The target was the ATP-binding cassette domain-containing protein of Lentilactobacillus parafarraginis.

Target sequence: MEIRNLTYTFPRSKDPFFRDLNFTIADNEINFLVGRNGVGKTTLIDVILGLRQAKLKIDKTFSYVYINQTLPMLGSITVGEIANLVLGIEYGKYEIELGYLKDKIEEYSFSFLQKRWNKHYQELSGGERKLVQLVLFLQIKRDLVVLDEPTAFLDRENVNNVFHVINANKDRTYLIITHDVRDLLLVNDYHLLSMDNHKIDHEFNKKTFENVNRDNSFLHYFAEV

Starting minibinder sequence: GKSMKEFAEELIRIIEKAMAHPKKRQYYLEEAQKLSREVKLAFPDDDPKMNVFQMIVMLLGDAVNLGLGNGNLSKVKDMAQRLARA

Folding the sequences together gives this model.
Amino acid sequence: MEIRNLTYTFPRSKDPFFRDLNFTIADNEINFLVGRNGVGKTTLIDVILGLRQAKLKIDKTFSYVYINQTLPMLGSITVGEIANLVLGIEYGKYEIELGYLKDKIEEYSFSFLQKRWNKHYQELSGGERKLVQLVLFLQIKRDLVVLDEPTAFLDRENVNNVFHVINANKDRTYLIITHDVRDLLLVNDYHLLSMDNHKIDHEFNKKTFENVNRDNSFLHYFAEV
Amino acid sequence: GKSMKEFAEELIRIIEKAMAHPKKRQYYLEEAQKLSREVKLAFPDDDPKMNVFQMIVMLLGDAVNLGLGNGNLSKVKDMAQRLARA
Repeated sequence: MEIRNLTYTFPRSKDPFFRDLNFTIADNEINFLVGRNGVGKTTLIDVILGLRQAKLKIDKTFSYVYINQTLPMLGSITVGEIANLVLGIEYGKYEIELGYLKDKIEEYSFSFLQKRWNKHYQELSGGERKLVQLVLFLQIKRDLVVLDEPTAFLDRENVNNVFHVINANKDRTYLIITHDVRDLLLVNDYHLLSMDNHKIDHEFNKKTFENVNRDNSFLHYFAEV
Repeated sequence: GKSMKEFAEELIRIIEKAMAHPKKRQYYLEEAQKLSREVKLAFPDDDPKMNVFQMIVMLLGDAVNLGLGNGNLSKVKDMAQRLARA
């Protein structure tokens, strides 16, 4: 997926925030997007997804799913009710029974939902809420999956579970915002887009990034610990 | 400026029109997407209610593009009604 000539100006601003950006999101790969807070990662995603109008050319049309921290607003709803909404749309059904999913999704995701099917969303931990969203929305097969800090504020076990679910659902393109360099270790292969000065300043694959980051010169694109 | 409640109520009306006019569902999806861009400009990027609004429009798009019936659209409308009352 090639993005060309991307220029974006915030409403009521006289100067472009993004000025003639050109970069590639690698198809059927996991692409990490990194950079300091305020560099424009979320704005870039919004522009690519058409949530903000900008001047740009994208070399293809694409479907997408965007996973963010939204479902806490639905605290009185059960996991099964959320599953019926999201998966009912994907499978073209009004009602989804848990047993229908047994041969549709991988074993970890099925077991995770089975244990929580009748629980209200408000009874779930923060990590469980993120995993419910990931498990359900990854069943929506779209060309591009956008994950906004899917591991933020999770303990290591839940971070591993998040990437287990991602690695079990690879037949698509991922764009993952992360601030944690350790997330890169949880996938076998990746591409990395780094942002600085409201630009994409580097595009790496795993091999080239590991080679240039031997002295930790690129850690400033990630959160300081 | 418009409140999230006012935006959610407008989205509910768009979904109701899509339910009533099956042959015009793509038109009403485009209206919802225009409204979604207004919401994105009206609220901070990390606003939870704004993010719920964006999810509802995404699910509406999925249902319309898959040609699903009023049962699924009614579930999307229920989420918009919950947002209006939140």

Every structure and change in binding described here was predicted by computation, not measured.

The first trial made the mutation D62L in helix 3 of the binder, and the predicted grip on the target was far looser than before. D62 had formed a salt bridge with target R142. Leucine instead lay against target L71, V86 and F137, and the binder adopted a different pose, suggesting that the charge pair had helped to position it. The starting sequence remained the working design.

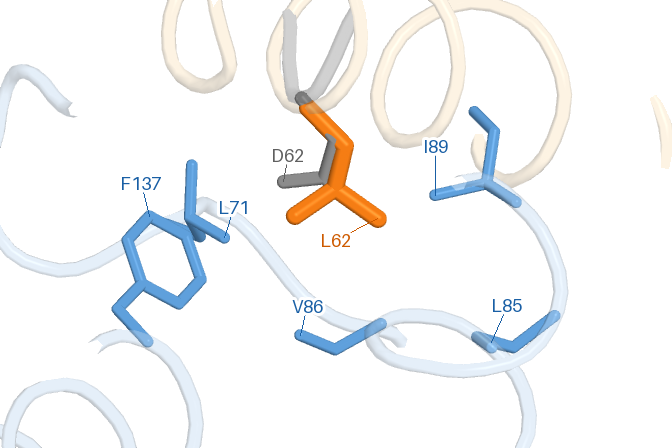
D62L near target L71, V86 and F137, with the old binder laid onto the new pose, the old side chain gray, the new one orange and target residues blue. Throughout, dashed lines are the polar contacts of just the one model drawn; the text goes by what most predictions agree on, which may be fewer bonds.

For N51Y, also in helix 3, the computed verdict was an impaired binder. Asparagine had rested against N68 and T70 in a target loop. Tyrosine kept the contact with N68 but exchanged T70 for target Y66. A small amide may have fitted this polar loop better than a bulky ring, and N51 was retained.

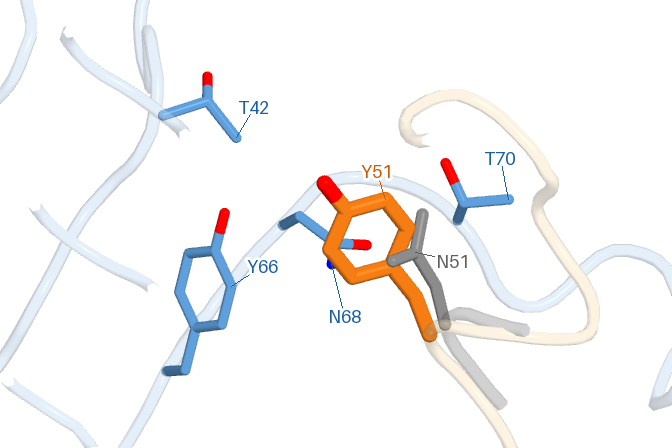
N51Y beside target Y66, N68 and T70.

In the variant combining V52L and M58Q in helix 3, the binder's modelled hold on the target was stronger. Position 52 traded target T70 for the nonpolar M73 and L74, natural partners for leucine. Position 58 stayed against target V65 and gave up F137, which binder L59 picked up, while the new amide formed a hydrogen bond to the backbone of target Y66. Either mutation could have supplied the gain, and both entered the working design.

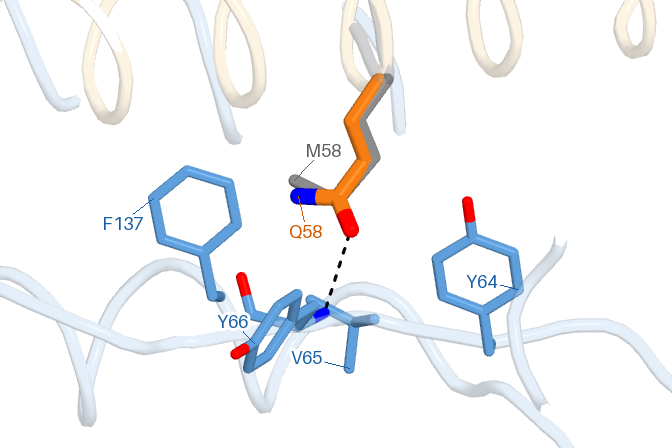
M58Q with target Y64, V65, Y66 and F137.

Under L66M, near the end of helix 3, predicted binding was about the same. Methionine kept leucine's contact with target I89 and also reached E90. Both side chains could evidently cover the isoleucine, and touching a charged neighbour seemed to add little. The working design kept L66.

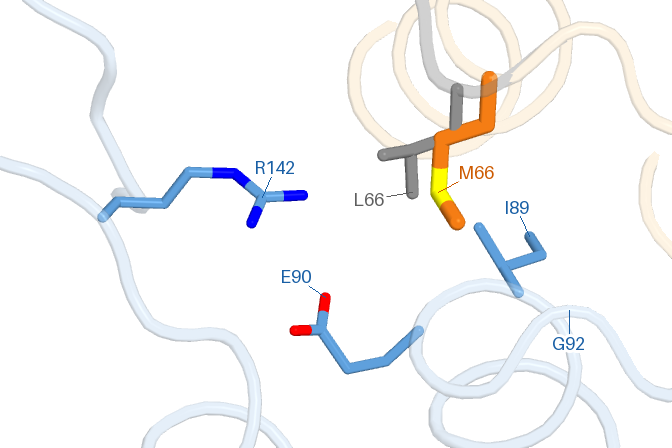
L66M near target I89 and E90.

The binder with D45L, in the loop between helices 2 and 3, was predicted to underperform the working design by a wide margin. Aspartate had touched target T42 and formed a salt bridge with R52, despite the like charge of target D46 nearby. Leucine found no lasting partner, and binder R37, K40 and L41 each lost a contact, although M55 and A86 each gained one. The aspartate, which was kept, may have anchored the neighbouring helix.

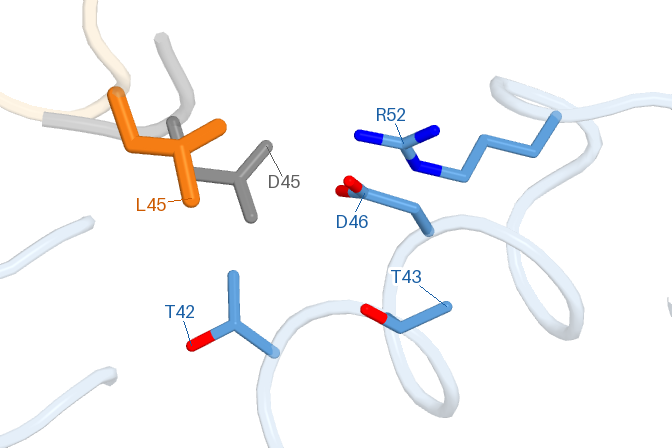
D45L with target T42, T43, D46 and R52.

With S36L in helix 2, the computed grip on the target was tighter than before. Serine had only grazed target L51, whereas leucine settled against it, so covering this hydrophobic side chain was a likely source of the gain. Nearby, binder K40 lost its packing against target D46 and R52 but gained a hydrogen bond from its backbone to R52. S36L was carried forward.

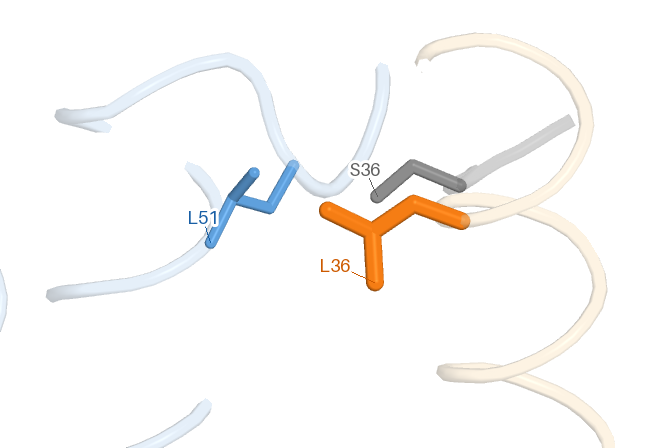
S36L beside target L51.

The next trial introduced L59F in helix 3, and the predicted verdict was a severely impaired binder. Phenylalanine met the same hydrophobic target residues as leucine had: L85, V86, I89 and F137. However, binder A63 lost touch with target I89, and binder P48 with target T70 and L71. The larger ring may have displaced the helix from a patch that leucine already filled, and it was not kept.

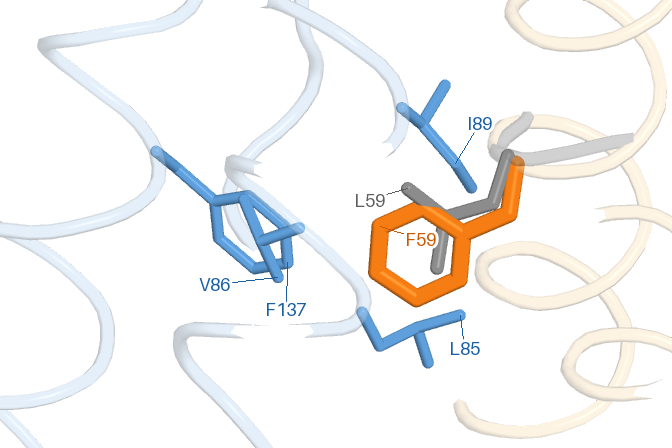
L59F among target L85, V86, I89 and F137.

When P48K and D62E were made together in helix 3, the modelled hold was far weaker. Lysine kept proline's contacts with target T70 and P72 but lost L71. Glutamate preserved the salt bridge to target R142 and added contact with I140. Losing a rigid proline at the start of the helix or lengthening the acid could each have disturbed the fit, but their effects were not separated. Neither was adopted.

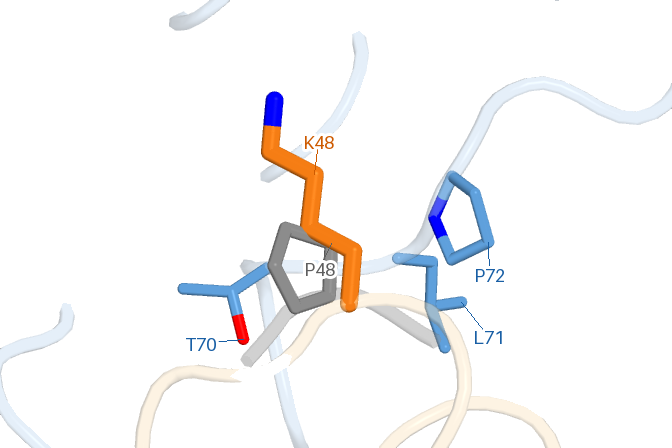
P48K with target T70, L71 and P72.

Predicted binding under L52R, in helix 3, was greatly impaired. Leucine had lain against target P72 and L74, while the arginine variant could not be placed reliably on the target, leaving no new contacts to interpret. A long, charged side chain was plausibly a poor match for those nonpolar partners. Leucine stayed.

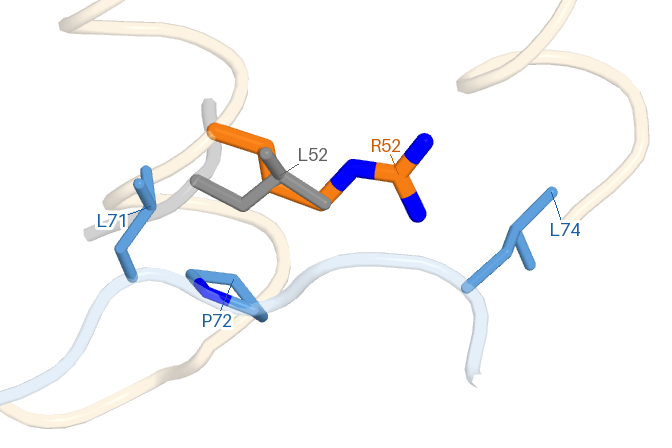
L52R near target L71, P72 and L74.

The binder with A63M in helix 3 fell far short of the working design in predicted binding. Like alanine, methionine touched only target I89. Farther up the helix, binder P48 parted from target T70 and L71, and binder N51 lost its hydrogen bond to the T70 backbone. The extra bulk may have shifted the helix, and alanine was retained.

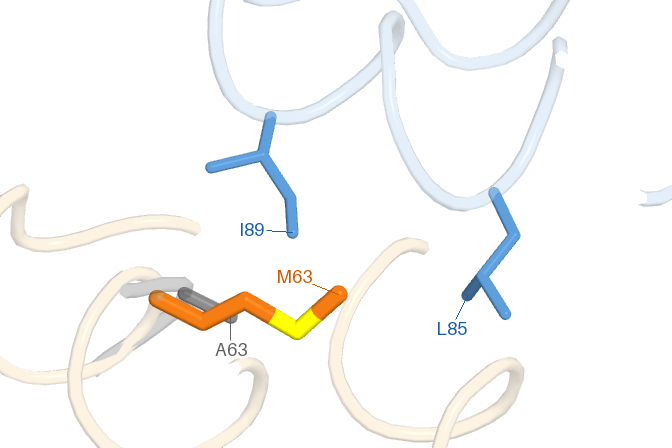
A63M beside target L85 and I89.

With Q54R, again in helix 3, the expected grip was much looser. Glutamine had only brushed target L51, Y66 and N68. Arginine pressed against L51 and Y66 and formed a salt bridge with target D46, but binder P48 lost target T70 and L71, and binder M79 lost target L74. The local gains seemed to come at the expense of the wider fit, and the mutation was dropped.

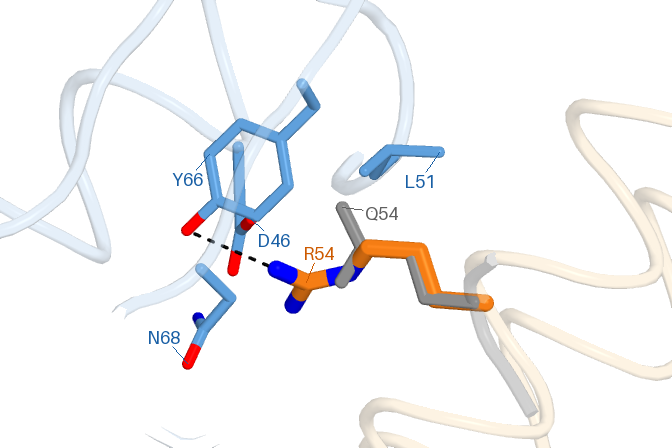
Q54R with target D46, L51, Y66 and N68.

For R37V in helix 2 paired with D45T in the following loop, the computed verdict was a poorer binder. Valine maintained arginine's contact with target L51. Threonine still touched target T42 and removed the like-charge pairing with D46, but gave up the salt bridge to R52. That loss echoed D45L, though a cost from R37V could not be excluded. The working design was unchanged.

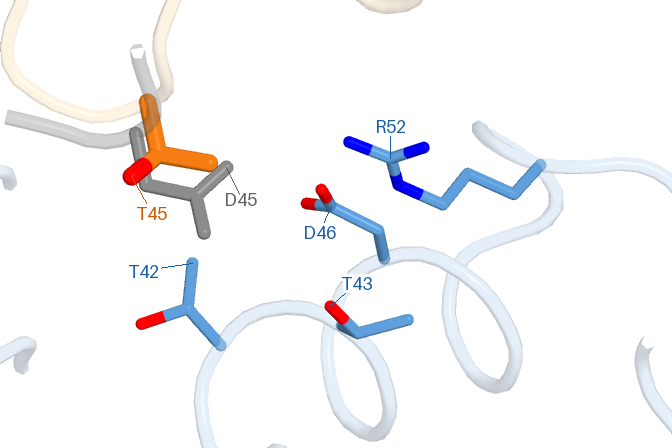
D45T with target T42, T43, D46 and R52.

In the K49R variant, altered near the start of helix 3, the predicted hold was stronger. Arginine lay against target P72 just as lysine had. Elsewhere, binder A86 also reached P72, and binder K40 regained its packing against target D46. A small adjustment in seating may have helped, since the contacts at position 49 did not themselves explain the gain. K49R joined the working design.

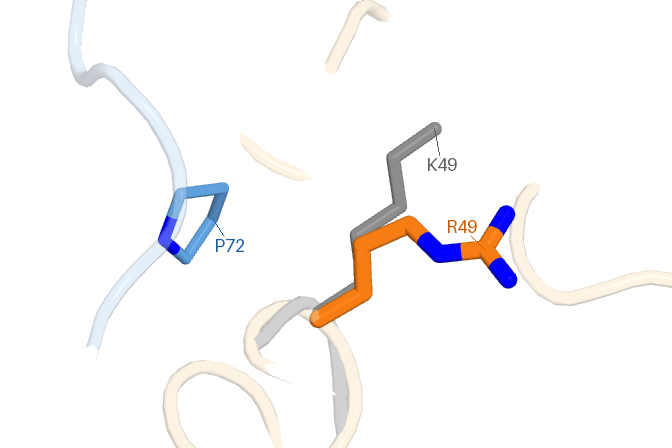
K49R beside target P72.

Modelled binding under K75H, in helix 4, was impaired. Lysine had stretched along target L85 and Y94 and formed a hydrogen bond to the Y94 backbone. Histidine kept only the packing against Y94, probably because its shorter, stiffer side chain could not span the same site. K75 was retained.

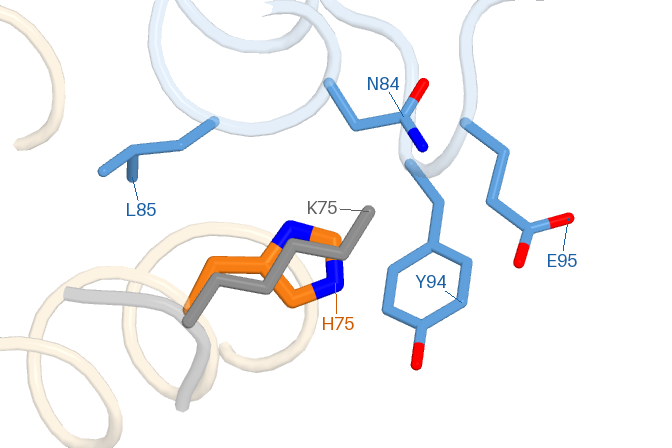
K75H with target N84, L85, Y94 and E95.

The binder with Q58E in helix 3 was predicted to trail far behind the working design. Glutamine had fitted against target V65 and Y66, with a hydrogen bond to the Y66 backbone, whereas glutamate scarcely met that strand. The two side chains are similar in size, which pointed to the loss of a hydrogen bond donor or the cost of burying a charge. Glutamine stayed.

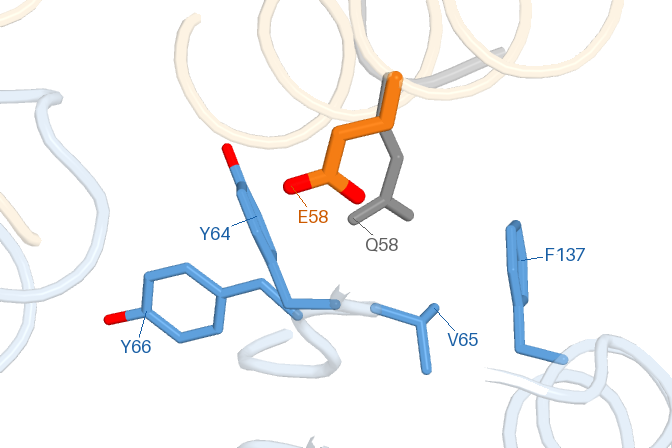
Q58E with target Y64, V65, Y66 and F137.

With R82M in helix 4, the computed grip was far looser than before. Methionine preserved the contact with target I77 but could not replace arginine's hydrogen bond to the backbone of target L74. Binder P48, R49 and L59 also lost a contact apiece, suggesting that this bond had helped to seat more than its own helix. The mutation was not adopted.

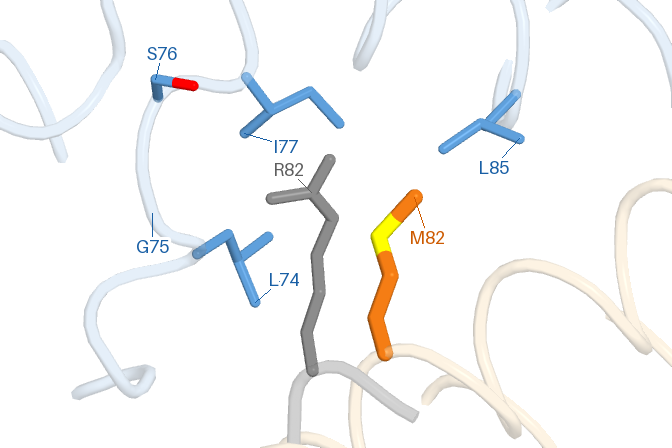
R82M near target L74, G75, S76 and I77.

The best design overall carried S36L, K49R, V52L and M58Q. It was predicted to bind far better than the starting design, and its interface was modelled with confidence.

Final sequence: GKSMKEFAEELIRIIEKAMAHPKKRQYYLEEAQKLLREVKLAFPDDDPRMNLFQMIVQLLGDAVNLGLGNGNLSKVKDMAQRLARA

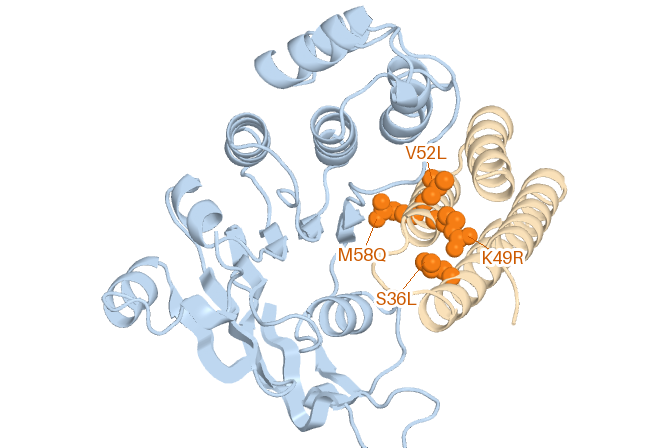
The whole final complex, with the target pale blue, the binder pale orange and the side chains that differ from the start as orange spheres.

Against this target, the predictions favoured closely fitted nonpolar side chains, with binder helix 3 carrying much of the interface. Leucine at binder position 59 suited the patch of target L85, V86, I89 and F137, with a small alanine beside it at 63. Leucine also suited position 36, against target L51. The target loop from T70 to L74 was best served by binder P48, R49, N51 and L52, although proline was replaced, and that leucine introduced, only alongside another mutation. Binder position 66 accepted either leucine or methionine.

Around this packing, the predictions favoured specific polar partners: aspartates at binder positions 45 and 62 for target R52 and R142, and binder Q58, K75 and R82 for hydrogen bonds to the target backbone at Y66, Y94 and L74, respectively. They disfavoured giving up those interactions, adding bulk at binder positions 51, 59 or 63, and placing arginine at 52 or 54 or glutamate at 58.